Interviewer: The target is the flagellar biosynthesis protein FlgA from a Planctomycetota bacterium, possibly just one domain of it.

Target sequence: MKIRSKRPGPLVIADAKLRLRRGEVVEVKALSPQGEGALSRGFIEQVADETPVGVPDAPKAAPQTPAEYDRLSVAEAIEQIGDESDPKKLEALLKTEKRKTVLDALKRRLQEVKPGGTQ

Starting nanobody, numbered sequentially along the chain: QVQLVESGGGLVQAGGSLRLSCAASGSISNYLSTGWYRQAPGKQRELVATIVDYVIIAYADSVKGRFTISRDNAKNTVYLQMNSLKPEDTAVYYCRHRGRYYGGSVSYWGQGTQVTVSS

Predicted starting complex, target first:
Amino acid sequence: MKIRSKRPGPLVIADAKLRLRRGEVVEVKALSPQGEGALSRGFIEQVADETPVGVPDAPKAAPQTPAEYDRLSVAEAIEQIGDESDPKKLEALLKTEKRKTVLDALKRRLQEVKPGGTQ
Amino acid sequence: QVQLVESGGGLVQAGGSLRLSCAASGSISNYLSTGWYRQAPGKQRELVATIVDYVIIAYADSVKGRFTISRDNAKNTVYLQMNSLKPEDTAVYYCRHRGRYYGGSVSYWGQGTQVTVSS
């Protein structure tokens, strides 16, 4: 069976020695007791057998600093912002970004990742 | 569970047009953004166009002025209008949806649609 983590950060299922990243799909023969608990709590979901295993395709070597973001095109920067979930990192980018469209994406993304974010 | 289906690909002569569609086959309760990517044989997958919440739009420089991304919220469908096609636009085109998920986001990828531009 294949399972996906629904947690925004790392999910540990200790009795199965599993550590799942955000949205990661893994194949297991059966759920452990802690795996069953995670399923019932909605921390993981069962997915179709044709779902690829591994972490969802995201840009490798994601930018970590404002200087690294500045080297991306407007479109690339907007896509990378969509993969960023740390509000402190997004706030730091907001202070230095000057490209209008990227600023709009940053402001919108911050609303999405805040507690009680936009619905 | 959301599944994405790309359509509208095919064989077209240089200078021609195609319209790609990315339709979701399930409910996307917390839609965030869509990106169109393409991958030519032997090349890395590259971003072509992105739309965030139907208002923030950006394109790769190689397609700017020729391609237009749009969203039909009522049909849960994102389009890529491709005009003035060139042989170098030949690739498999993928759509990527992002949805809100527990204060973060999750990505969905389509299976791809082939676009072939003959000279």

Designer: All structures here are predicted, and the outcomes are computed from them rather than measured.

Interviewer: What does G35S do?

Designer: It ranks better and becomes the parent sequence. The binder's G35, in CDR1, only grazes the target's helical E79, whereas serine hydrogen-bonds to it. As the binder resettles, its Y37 rests against E79 too, while its T50 lets go of that residue. A small hydroxyl seems to suit the space beside this carboxylate.

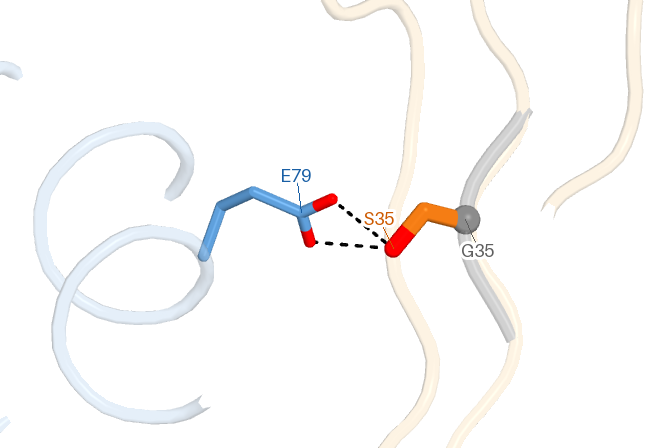
G35S beside the target's E79, with the old side chain gray, the new one orange and target residues blue. Throughout, dashed lines are the polar contacts of just the one model drawn; the text goes by what most predictions agree on, which may be fewer bonds.

Interviewer: How about S35F/R98H/Y108M?

Designer: That mutant ranks far worse, so the parent stays. Phenylalanine trades the serine's hydrogen bond for packing against the target's I78 and E79. In CDR3, R98 gives up salt bridges to the target's E79 and D83, and the mostly neutral histidine turns to the target's R109. The binder's M108 makes only a glancing contact. Losing polar partners for the acids is a plausible cause, though no swap is isolated.

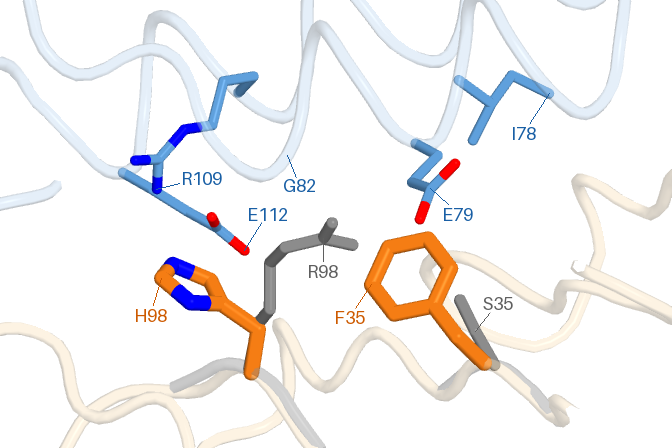
R98H and S35F with the target's I78, E79, G82, R109 and E112.

Interviewer: And D53P/Y101A/G104R?

Designer: It is predicted to be harmless, but no improvement, and is not kept. In CDR2, D53 loses its salt bridge to the target's R108, though proline's backbone accepts a hydrogen bond from that arginine. The binder's V52 and I56 gain packing that may compensate. Neither CDR3 position holds a stable contact before or after.

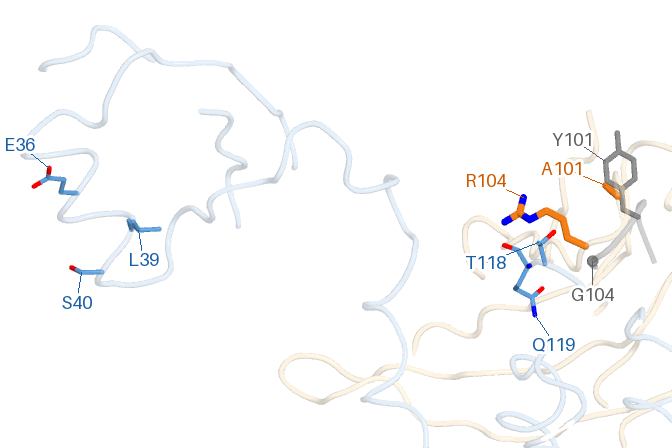
Y101A and G104R with the target's E36, L39, S40, T118 and Q119.

Interviewer: What happens with R98K alone?

Designer: It comes out behind in the prediction. Lysine keeps the salt bridges to the target's E79 and D83 and the hydrogen bond to E79's backbone, but no longer lies against the target's G82. Small gains elsewhere don't make up the difference. I infer that arginine's broad, flat tip matters as well as its charge.

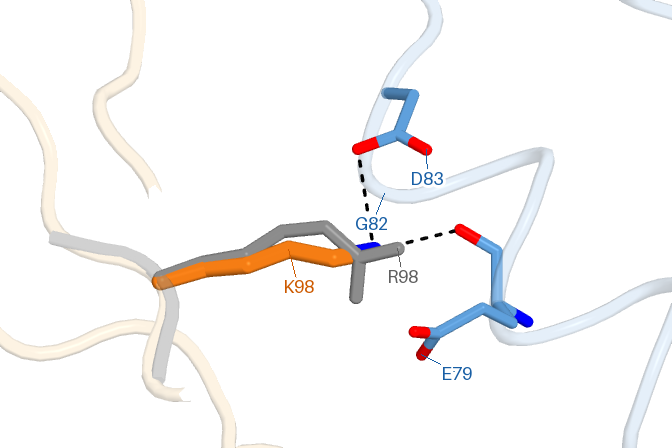
R98K with the target's E79, G82 and D83.

Interviewer: What about L32R/S35K?

Designer: The calculation strongly disfavors it. In the parent, these CDR1 residues rest against the target's E112 and hydrogen-bond to its E79, respectively. Positive charges might seem natural partners for glutamates, but the mutant has no reliable docking position, so there are no new contacts to interpret. Lysine may simply be too long for the serine's space.

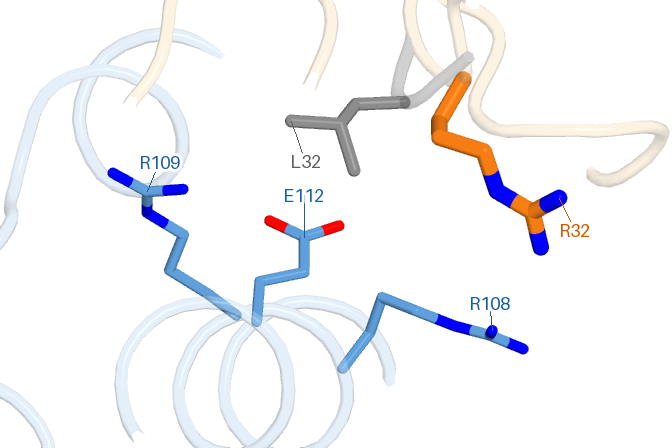
L32R with the target's R108, R109 and E112.

Interviewer: How does R100K fare?

Designer: It ranks about level, and the parent is unchanged. The CDR3 arginine hydrogen-bonds to the backbone of the target's E112, while lysine just brushes that residue. That bond appears to contribute little.

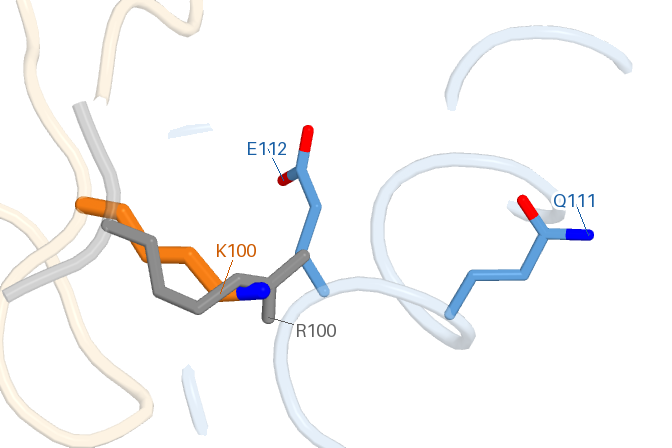
R100K near the target's Q111 and E112.

Interviewer: What do you make of T50V/G99L?

Designer: This pair is expected to help, and it becomes the new parent sequence. The CDR2 threonine, which no longer bonds to the target's E79, sits against its I78. Valine has nearly the same shape with a methyl replacing the hydroxyl, and contacts both A75 and I78, a nonpolar patch on the target's helix. Position 99 in CDR3 has no lasting contact either way, but the neighboring R98 gains a hydrogen bond to the target's G82 backbone. Better nonpolar fit, a reshaped loop or both could be responsible.

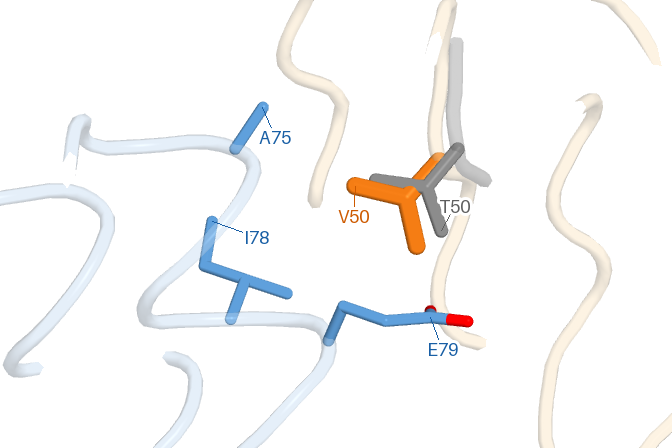
T50V with the target's A75, I78 and E79.

Interviewer: And L32I/V50R/Y59M?

Designer: It falls far behind in the prediction. The swaps alter the leucine against the target's E112, the valine on its A75 and I78, and a CDR2 tyrosine that skims A75. No trustworthy complex emerges. A long, charged arginine on that nonpolar patch is my main suspect, but the other swaps may contribute.

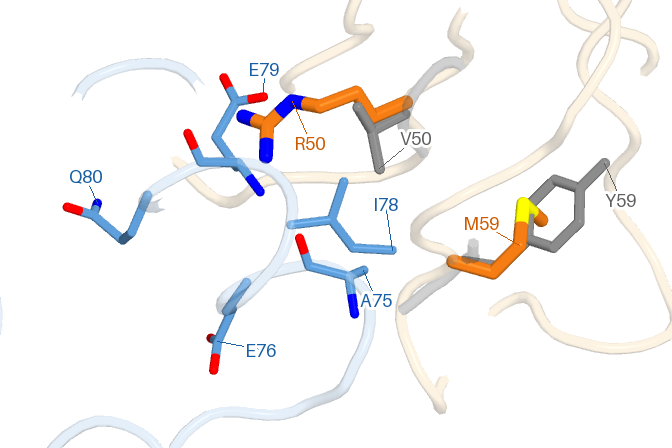
V50R and Y59M with the target's A75, E76, I78, E79 and Q80.

Interviewer: What comes of V50I/I56N/S107D?

Designer: It is predicted to be very harmful, again without a dependable placement on the target. Isoleucine adds bulk at position 50. Asparagine makes a polar residue of I56, the CDR2 side chain lying against the target's D104 and A105. Aspartate brings negative charge to a CDR3 site that touches the target's E45. Any of these could be costly.

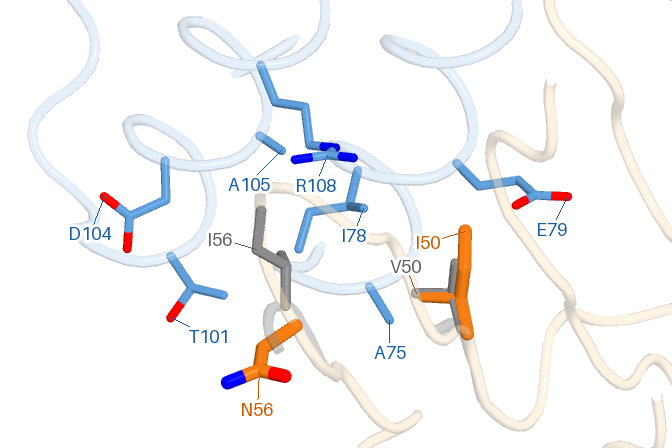
I56N and V50I with the target's A75, I78, E79, D104, A105 and R108.

Interviewer: How about S35T/S107F?

Designer: It ranks worse. Threonine keeps a hydroxyl but fails to hold the serine's bond to the target's E79, perhaps because its extra methyl changes the fit. Phenylalanine leaves the target's E45 and only grazes its V26 and D83. The binder's R98 also loses its bond to the target's G82 backbone, so the cost may be shared.

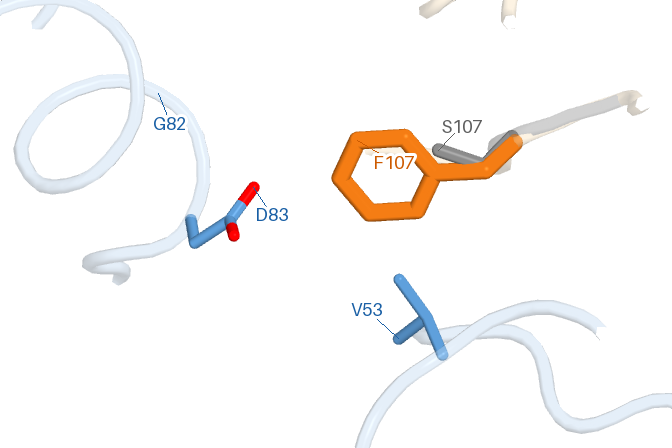
S107F with the target's V53, G82 and D83.

Interviewer: What does D53Q/I56T/A58L give?

Designer: This CDR2 mutant is heavily disfavored by the calculation. It removes the charge paired with the target's R108, shrinks the isoleucine against its D104 and A105, and enlarges the alanine nestled against its V74 and A75. The binder's placement is too uncertain to read new contacts. Since an earlier mutant tolerates losing D53, I suspect disrupted packing at 56 or 58.

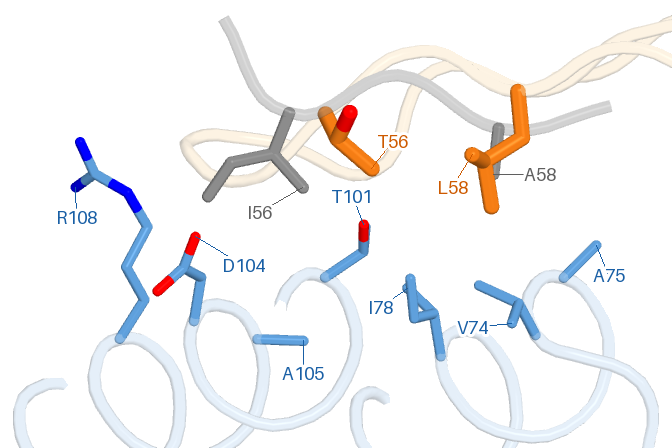
A58L and I56T with the target's V74, A75, I78, D104 and A105.

Interviewer: And S35Y/D53T/S107F?

Designer: It ranks much worse. Tyrosine leans on the target's E79 without the serine's hydrogen bond, and the binder's R96 loses its salt bridge to that glutamate. Threonine hardly reaches the target's R108, and phenylalanine moves from its E45 to its D83. A ring at 35 may disturb the polar network around E79, although the other swaps cloud the picture.

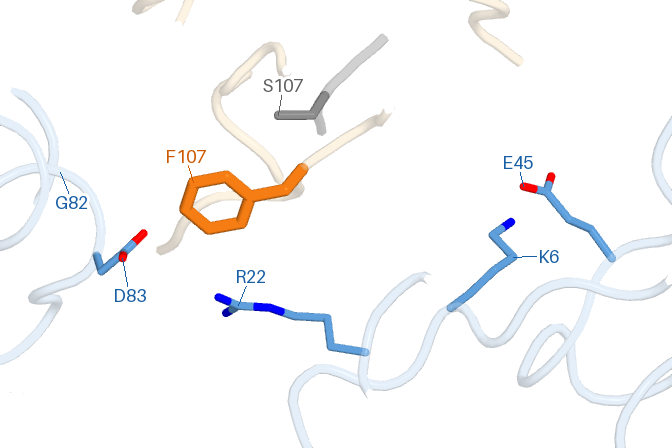
S107F with the target's K6, R22, E45, G82 and D83.

Interviewer: What about I57K/Y101Q/S105T?

Designer: It comes out ahead in the prediction, and all three swaps enter the parent sequence. In CDR3, S105 only brushes the target, whereas threonine hydrogen-bonds to the target's helical R109. Y101, which in the parent rests on the target's L39 and S40, loses those contacts as glutamine. Position 57 in CDR2 skims the target's T101 either way, and the binder's V52 settles against the target's R108. The new contacts with these arginines may explain the gain, but no single swap can take the credit.

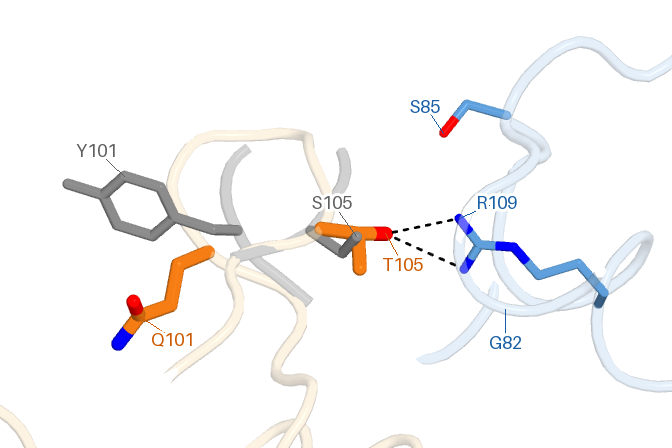
S105T and Y101Q with the target's G82, S85 and R109.

Interviewer: How does R100K do in this parent?

Designer: The ranking is essentially unchanged, so arginine stays. It drifts lightly along the target's C-terminal tail, while lysine hydrogen-bonds to the backbone of the target's E112 and K114. Bonds near a probably flexible end may be worth little.

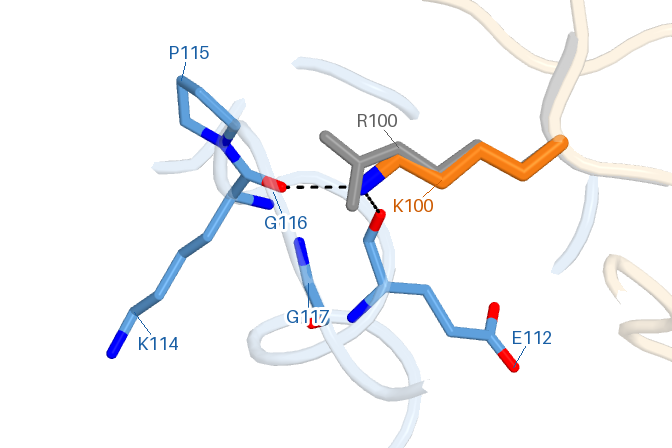
R100K with the target's E112, K114, P115, G116 and G117.

Interviewer: And D53S alone?

Designer: It is predicted to be harmless, with no gain to carry forward. Serine gives up the salt bridge and scarcely meets the target's R108, and the binder's V52 loses its contact there too. The salt bridge therefore looks dispensable, perhaps because water competes for both charges.

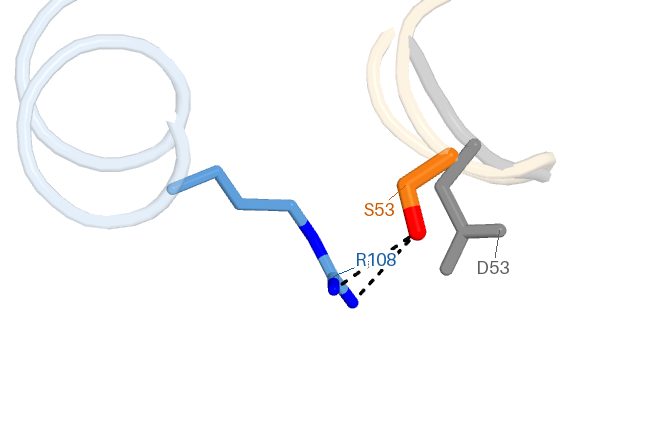
D53S beside the target's R108.

Interviewer: What happens with D53L/Y59K?

Designer: That pair is expected to hurt. Leucine lies against the target's R108 without a salt bridge, the binder's V52 loses contact with it, and lysine skims the target's A75 much as tyrosine does. D53S tolerates the same losses, so they don't explain the drop. Either leucine's greasy bulk or the change at 59 could be responsible.

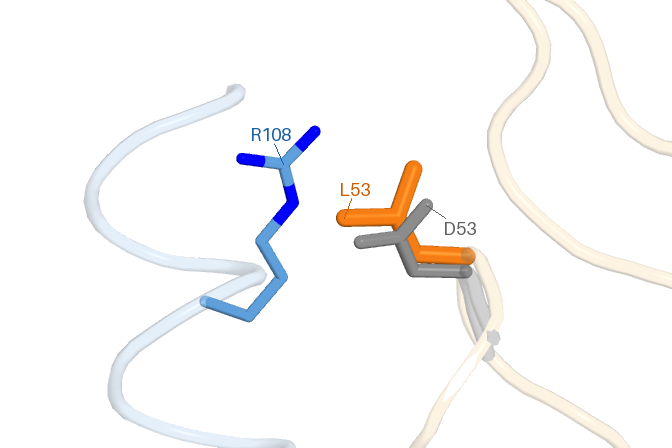
D53L beside the target's R108.

Interviewer: How does L32Y/I56L turn out?

Designer: It ranks far worse. Tyrosine extends beyond the target's E112 to its G82 and R109, and leucine adds the target's T101 to D104 and A105. The binder shifts and gains polar contacts through CDR3, but its V52 and D53 stop resting against the target's R108. These contacts don't account for so large a drop, and touching more residues need not mean a better fit.

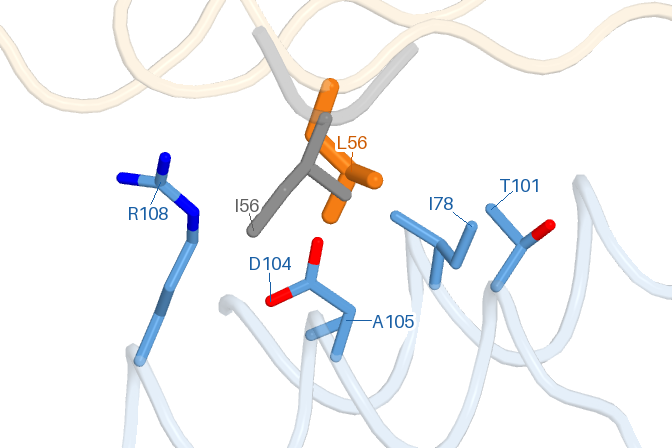
I56L with the target's I78, T101, D104, A105 and R108.

Interviewer: Which design is best overall?

Designer: The one carrying G35S/T50V/I57K/G99L/Y101Q/S105T, which ranks far better than the start and has a confidently predicted interface.

Its sequence is: QVQLVESGGGLVQAGGSLRLSCAASGSISNYLSTSWYRQAPGKQRELVAVIVDYVIKAYADSVKGRFTISRDNAKNTVYLQMNSLKPEDTAVYYCRHRLRQYGGTVSYWGQGTQVTVSS

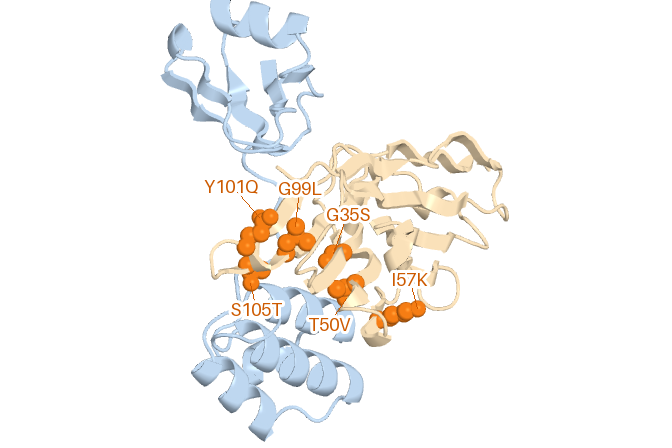
The final complex, with the target pale blue, the binder pale orange and side chains that differ from the start as orange spheres.

Interviewer: What does this target want from a binder?

Designer: The predictions favor polar partners for the target's acidic E79 and D83. On the binder, that means a small serine at 35, the framework's Y37, and arginines at 96 and 98, with lysine a poorer choice at 98.

Beside that network, they favor closely fitted nonpolar side chains. The binder's L47, V50 and A58 cover the target's patch around V74, A75 and I78, its I56 meets D104 and A105, and its L32 meets E112. The binder's T105 offers a hydroxyl to the target's R109. There is more freedom at binder position 53, where serine does as well as aspartate, and at 100, where lysine matches arginine.

The calculation disfavors mutants with larger residues at 35, bulk or charge at 50, leucine at 58, or replacements for L32, I56 or S107. Those swaps all come in combinations, so each is a caution rather than an isolated effect.